Substitutions in an Antibody Fv Against a DUF538 Family Protein

The antibody covered a patch of beta strands and adjoining loops on its target, a DUF538 family protein from a flowering plant. All structures and outcomes were computed, and none was confirmed by experiment. Numbering is sequential along each chain shown.

Target: MKMATALLEEFGLPLGLLPLAEVIEVGFVRATGYMWITQRKKVEHRFKMVSKQVSYDAEITGYVKAKCIKKLKGVKAKELMLWPPVNEITVDHPPTGKIHFKSLAGVTKTFPVEAFAAGQ

Starting Fv: VH: QVQLVQSGAEVKKPGSSVKVSCKASGGSFRRSDIHWVRQAPGQGLEWMGIIIIPRDKPYYNQRFKGRVTITADESTSTAYMELSSLRSEDTAVYYCAREDSGIAKRIEMAVWGQGTLVTVSS VL: DIVMTQTPLSLSVTPGQPASISCRSSQSLDDDDILSLVHWYLQKPGQSPQLLIYETSNRESGVPDRFSGSGSGTDFTLKISRVEAEDVGVYYCMQYDFDQITFGQGTKLEIK

The two are predicted to dock like this:
Amino acid sequence: MKMATALLEEFGLPLGLLPLAEVIEVGFVRATGYMWITQRKKVEHRFKMVSKQVSYDAEITGYVKAKCIKKLKGVKAKELMLWPPVNEITVDHPPTGKIHFKSLAGVTKTFPVEAFAAGQ
Amino acid sequence: QVQLVQSGAEVKKPGSSVKVSCKASGGSFRRSDIHWVRQAPGQGLEWMGIIIIPRDKPYYNQRFKGRVTITADESTSTAYMELSSLRSEDTAVYYCAREDSGIAKRIEMAVWGQGTLVTVSS
Amino acid sequence: DIVMTQTPLSLSVTPGQPASISCRSSQSLDDDDILSLVHWYLQKPGQSPQLLIYETSNRESGVPDRFSGSGSGTDFTLKISRVEAEDVGVYYCMQYDFDQITFGQGTKLEIK
Repeated sequence: MKMATALLEEFGLPLGLLPLAEVIEVGFVRATGYMWITQRKKVEHRFKMVSKQVSYDAEITGYVKAKCIKKLKGVKAKELMLWPPVNEITVDHPPTGKIHFKSLAGVTKTFPVEAFAAGQ
Repeated sequence: QVQLVQSGAEVKKPGSSVKVSCKASGGSFRRSDIHWVRQAPGQGLEWMGIIIIPRDKPYYNQRFKGRVTITADESTSTAYMELSSLRSEDTAVYYCAREDSGIAKRIEMAVWGQGTLVTVSS
Repeated sequence: DIVMTQTPLSLSVTPGQPASISCRSSQSLDDDDILSLVHWYLQKPGQSPQLLIYETSNRESGVPDRFSGSGSGTDFTLKISRVEAEDVGVYYCMQYDFDQITFGQGTKLEIK
């Protein structure tokens, strides 16, 4: 938990972006940007401000860079009856107050950054 | 204390392959990342790649893509670097290096092996 | 690819005098309050490289306090406040941003 939050903070990502439970392991290799997070079981979370349900698999991987996570695996955002995988999350630089979720299929959804702050 | 002990010097012919071993002792091998760096005679350090052992996931410097293979064997606590299609320019000392497991924050390439001289000549 | 350029390439210092080694990257290593990370290594004659400074300014355990590191953006500096005979060797800076690791070409330090 603390390691995942510290990683988000270091790379300028909202601290509530990964609302995980019972984290077993967090790994990050700075040379490659590669991260992995293992939690005991899948978590579903609803971001109230934007009414968006997101699922977090027991194993999450991705590549962390300044204000973004690329090639994300293990995160899906509910659209109607489907759960398209989220492939990339990006916070604008310079700051505009916006965060972007890009699905594996290339569809981008934009939200206020505040929707993903700690405690949301 | 973590130590890395590498295999002995090798003399190879052009076109052949070499496989250098790096045996770790002390600390957890399973949770480590092993880098490979080479140094041609009189030259600087050149990063070749890394293996992230807990994920069994190698990454290579694109300059060596296709010729270098990095692997690890948890049962023997040993990492390997294999370089194929050797040329005289591959003559170098090859080092393995890993993070310092005694520090809460991972610090890459804090502990280095003694180096392995590979000489490529006809 | 990021290129790390060290200056000077060779340095001859009278014992007890300060030394300064510069390392410049071809691209900025800072990105909107993201920590730029450069390591400094010393390779003494006939030895493997050893870590001196990690993450730009932190001394590795056992490294004397006469070594210090600083920098941001494209410019990074290693300083030795008082050079001693045991400091002889080649100093390398290293960066590990942008999915690659790159060493500087090295700075040879000698005693006058």

In the starting model, heavy CDR-H2 lay across target Val29, Tyr34, Trp36 and Tyr63, and heavy Arg55 formed a salt bridge with target Glu59. The light chain covered the loop bearing target Arg30 and Ala31, while light Asp99 paired with target Lys65. Each variant was made from, and compared with, the best design so far, called the template.

1. The Fv with heavy P54A/K105S was predicted to bind more avidly than the starting design. Heavy Lys105 had stood near target Arg30, and the neutral serine probably relieved repulsion between them. Heavy Ala54 rested against target Trp36, as proline had. Elsewhere, heavy Arg30 and Arg106 gained salt bridges with target Glu25 and Glu10, respectively, and heavy Ile103 settled against target Gly27. Neither substitution could be credited alone, and both entered the template.

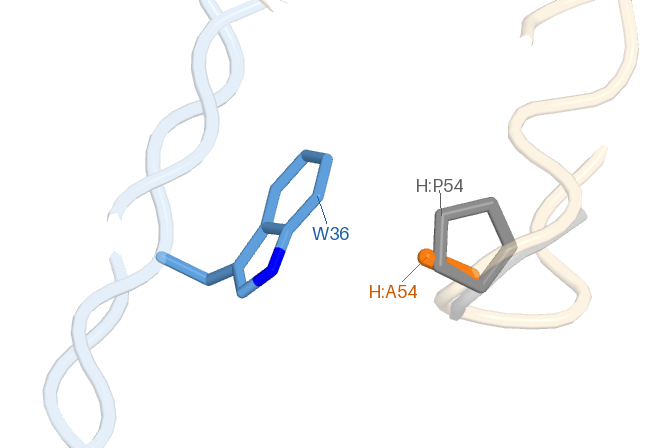
Heavy P54A is shown beside target Trp36, with the old side chain gray, the new one orange and the target blue. Only one of the repeated predictions is pictured each time, with dashes for its possible hydrogen bonds; a bond that most other predictions lack is treated as absent in the text.

2. Heavy R106T with light D97K/F98Y had a strongly unfavorable predicted effect, leaving no reliable model of the complex. Threonine could not reproduce the salt bridge from heavy Arg106 to target Glu10. Light Asp97, which had grazed target Ala31, was reversed in charge, and light Phe98 acquired a hydroxyl where it had lain against target Thr32, Tyr63 and Lys65. Any of these changes could have contributed.

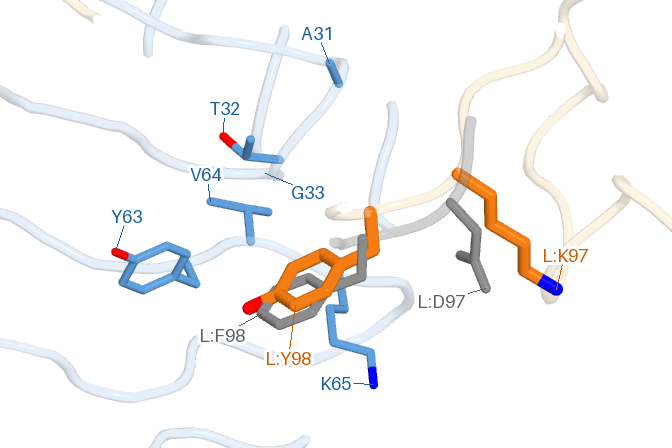
Light D97K/F98Y is shown near target Ala31, Thr32, Tyr63 and Lys65.

3. The heavy I50L/I52V/Y59F variant was classed as affinity-reducing in the prediction. Heavy Leu50 remained marginal to the interface, while the shorter Val52 kept target Val29 and Trp36 but lost Tyr34. Heavy Phe59 touched target Thr32, Tyr34 and Tyr63, yet lacked the hydroxyl that had hydrogen-bonded to Tyr63. The bridge from heavy Arg106 to target Glu10 also disappeared, suggesting that even conservative substitutions could disturb another loop.

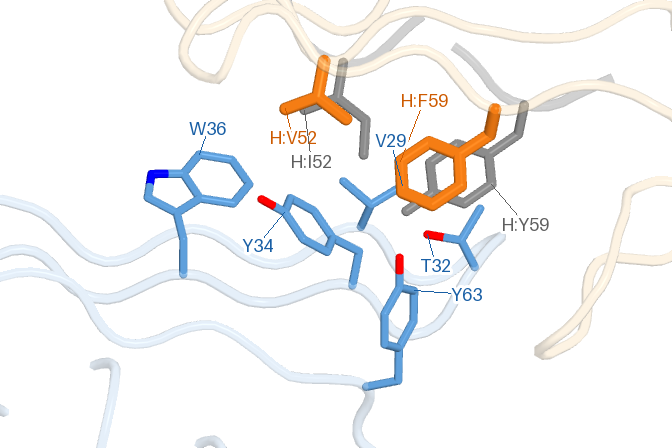
Heavy I52V/Y59F is shown with target Val29, Thr32, Tyr34, Trp36 and Tyr63.

4. Under heavy E108D with light D99Y, modelled binding was severely impaired, and the Fv could not be placed with confidence. In the template, both acidic residues had only brushed target Ala31, with heavy Glu108 also near target Arg30. Such slight contacts did not explain the loss, although a bulky tyrosine may have crowded the loop.

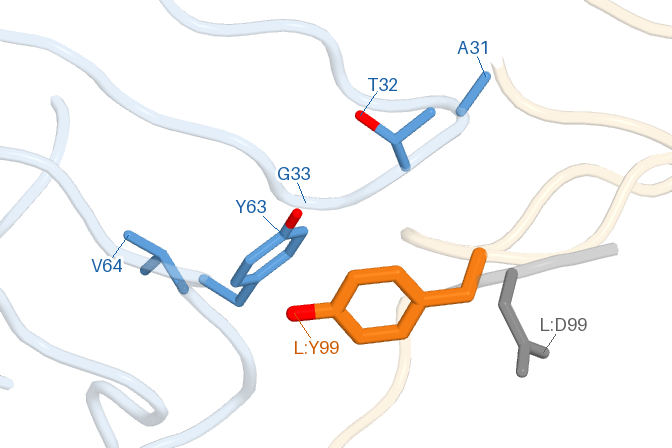
Light D99Y, laid onto the template's pose, is shown near target Ala31, Thr32 and Tyr63.

5. Under heavy A54P/A104L/S105K, the computed affinity moved downward. This variant restored the starting proline and lysine and enlarged heavy Ala104, whose backbone had hydrogen-bonded to that of target Phe28. Heavy Pro54 still met target Trp36, but Leu104 found no lasting contact and Lys105 only skirted target Arg30. Heavy Ile103 lost target Gly27, and heavy Arg106 lost target Glu10, which suggested a poorer seating of CDR-H3.

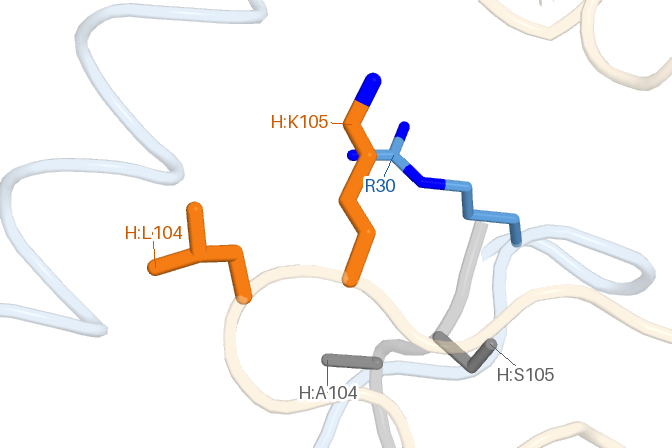
Heavy A104L/S105K is shown near target Arg30, with the template laid onto the variant's pose.

6. The Fv with heavy Y59F/E108R was expected to bind far less avidly than the template, and its position on the target became uncertain. Phenylalanine again removed the hydroxyl that had bonded to target Tyr63. Arginine at heavy position 108 replaced a negative charge with a positive one near target Arg30, so repulsion plausibly added to the damage.

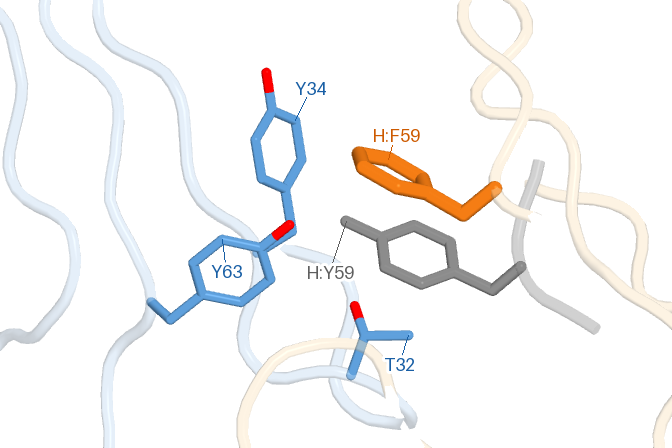
Heavy Y59F is shown with target Thr32, Tyr34 and Tyr63.

7. For heavy Y59N with light D32H/L35V, the computed effect was highly unfavorable, and no dependable complex emerged. Asparagine lacked the ring that heavy Tyr59 had laid against target Thr32 and Tyr63. Light Asp32 had hydrogen-bonded to target His93, a role probably better suited to a carboxylate than to another histidine. Light Leu35 had made no persistent contact and was the least likely cause.

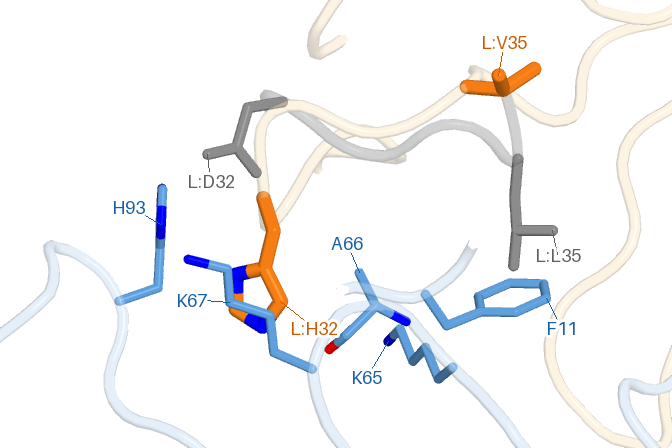
Light D32H/L35V is shown with target Phe11, Lys65, Ala66 and His93.

8. Heavy I103E/R106G with light F98L was classed as sharply reducing predicted affinity, with no trustworthy binding arrangement. Heavy Ile103 had nestled against target Gly27, Phe28 and Trp36, a largely nonpolar surface likely to disfavor glutamate. Glycine removed the heavy Arg106 side chain that had paired with target Glu10, and leucine replaced the light Phe98 ring beside target Tyr63. Their separate costs remained unknown.

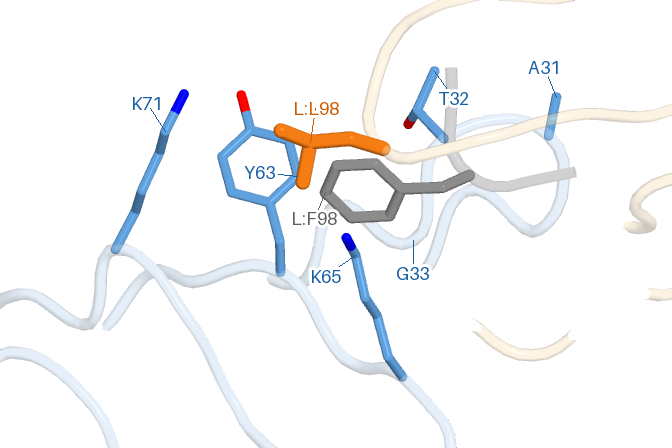
Light F98L is shown with target Thr32, Tyr63 and Lys65.

9. Under light I34M/E55A, predicted binding was greatly impaired, and the model gave no firm placement. Light Ile34 had leaned on target Phe11, whereas light Glu55 had scarcely reached target Arg30. Flexible methionine may have fitted less well than branched isoleucine, and alanine removed a charge that perhaps offset the arginine. These modest contacts did not fully account for so large a loss.

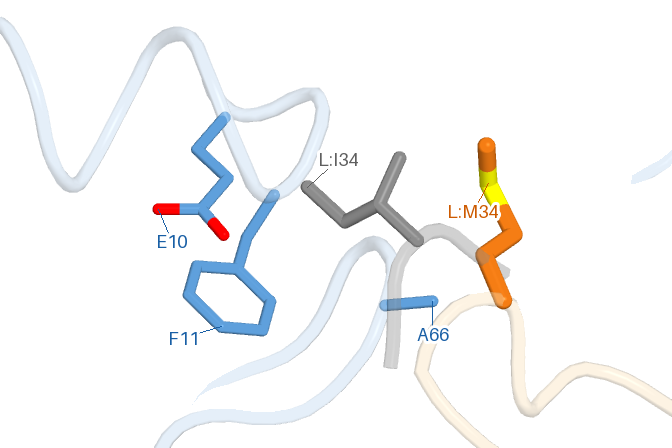
Light I34M is shown with target Glu10, Phe11 and Ala66.

10. Under light Y96W/F98V, the modelled affinity fell steeply, and the complex could not be reliably predicted. Light Tyr96 had covered target Arg30 and Ala31, while light Phe98 had met target Thr32, Tyr63 and Lys65. Enlarging the first residue and shrinking the second may have spoiled the fit of CDR-L3 around the target loop.

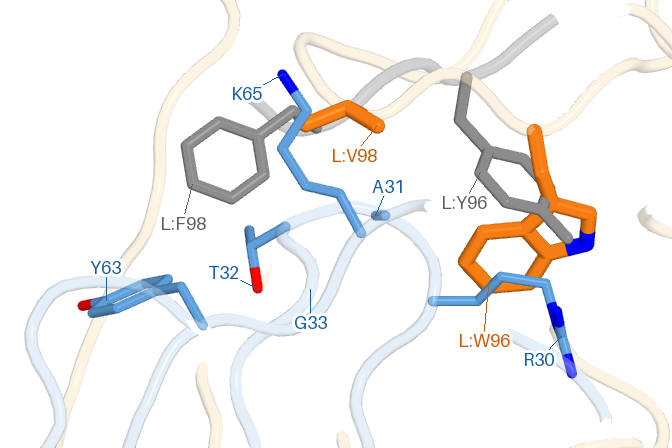
Light Y96W/F98V is shown with target Arg30, Ala31, Thr32, Tyr63 and Lys65.

11. The Fv with heavy A104Y and light I34G was predicted to bind less avidly than the template. Heavy Tyr104 retained the backbone hydrogen bond with target Phe28, lay against target Met3, Leu7 and Phe28, and hydrogen-bonded to target Glu10. Light Gly34, however, gave up the contact with target Phe11. That loss, or a looser CDR-L1, may have outweighed the new contacts, although the tyrosine could have carried its own cost.

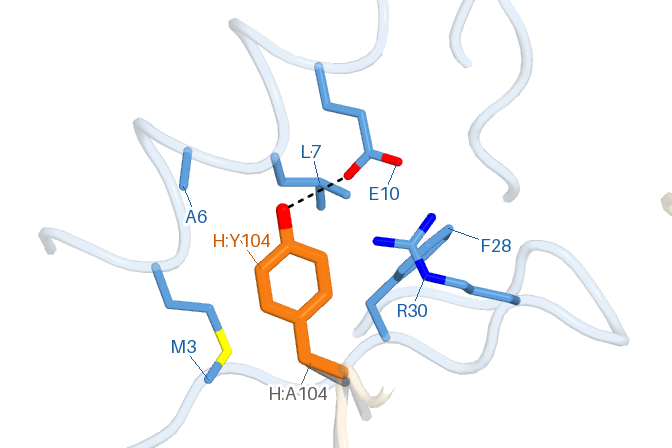
Heavy A104Y is shown with target Met3, Leu7, Glu10 and Phe28.

12. Heavy I103V with light L35D had an essentially neutral predicted effect. Heavy Val103 touched target Met3 and Val26 in place of Gly27, Phe28 and Trp36, apparently trading one nonpolar patch for another. Light position 35 made no consistent contact as either leucine or aspartate. The template from the first variant was retained.

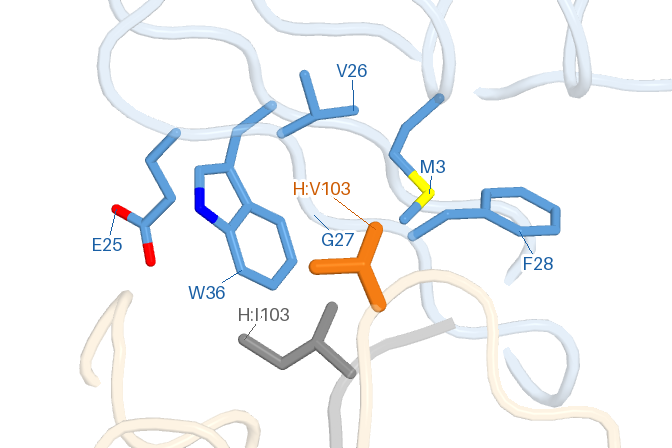
Heavy I103V is shown with target Met3, Val26, Gly27, Phe28 and Trp36.

13. The light L35S/F98M/D99G variant was classed as affinity-enhancing in the prediction. Where light Asp99 had only grazed target Ala31, Gly99 formed a hydrogen bond with it, backbone to backbone. The small size and flexibility of glycine may have allowed this closer approach. Light Met98 kept target Tyr63 but relinquished Thr32 and Lys65, and light Ser35 made no stable contact. No substitution was isolated, and all three entered the template.

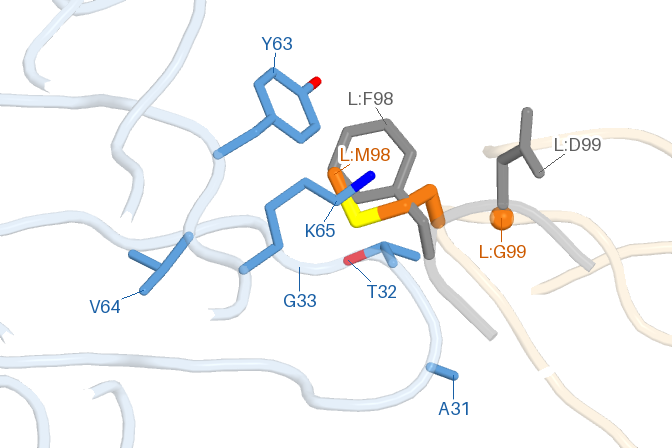
Light F98M/D99G is shown with target Ala31, Thr32, Tyr63 and Lys65.

14. Under heavy K57Y/A104L with light Y96W, computed binding was badly impaired relative to the new template, and no convincing complex was found. Heavy Lys57 had rested on target Tyr34, the backbone of heavy Ala104 had hydrogen-bonded to target Phe28 and Arg30, and light Tyr96 had covered target Arg30 and Ala31. Every replacement was bulkier, making crowding a plausible cause. Heavy A104L and light Y96W had each appeared in a poorer variant before, though never alone.

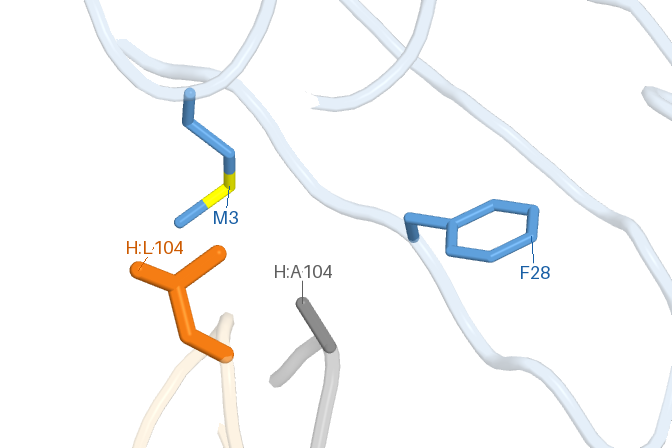
Heavy A104L, laid onto the template's pose, is shown near target Met3 and Phe28.

The best design was variant 13, which combined heavy P54A/K105S with light L35S/F98M/D99G. It was predicted to bind far better than the starting Fv, and its interface was modelled with confidence.

Final Fv: VH: QVQLVQSGAEVKKPGSSVKVSCKASGGSFRRSDIHWVRQAPGQGLEWMGIIIIARDKPYYNQRFKGRVTITADESTSTAYMELSSLRSEDTAVYYCAREDSGIASRIEMAVWGQGTLVTVSS VL: DIVMTQTPLSLSVTPGQPASISCRSSQSLDDDDISSLVHWYLQKPGQSPQLLIYETSNRESGVPDRFSGSGSGTDFTLKISRVEAEDVGVYYCMQYDMGQITFGQGTKLEIK

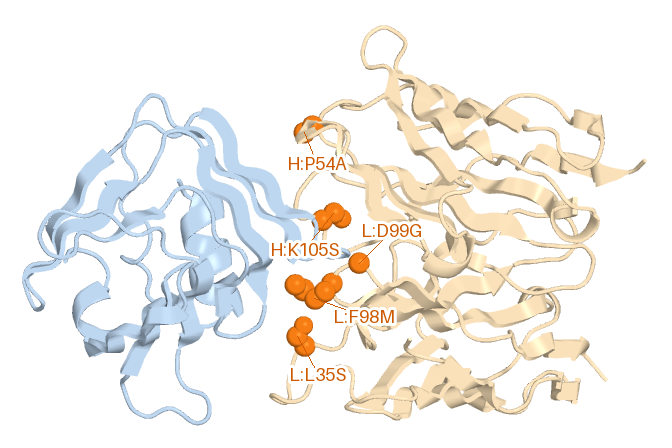
The final complex is shown with the target pale blue, the Fv pale orange and the side chains that differ from the start as orange spheres.

On the target's strands, the predictions favored nonpolar side chains at heavy positions 52, 54 and 103, gathered around target Trp36, and a tyrosine at heavy position 59 offering both ring and hydroxyl to target Tyr63. Heavy Arg55 and Lys57 lay against target Tyr34. Around this patch, heavy Arg30, Arg55 and Arg106 paired with target Glu25, Glu59 and Glu10, respectively, and light Asp32 hydrogen-bonded to target His93.

Along target Phe28 to Ala31, the predictions favored small residues that permitted backbone hydrogen bonds: heavy Ala104, heavy Ser105 and light Gly99. Heavy Glu108 and light Tyr96 held target Ala31, while methionine at light position 98 sufficed against target Tyr63. The changes to avoid, all inferred from combined substitutions, were added positive charge near target Arg30, extra bulk beside its loop, removal of the heavy Tyr59 hydroxyl and loss of the heavy Arg106 salt bridge.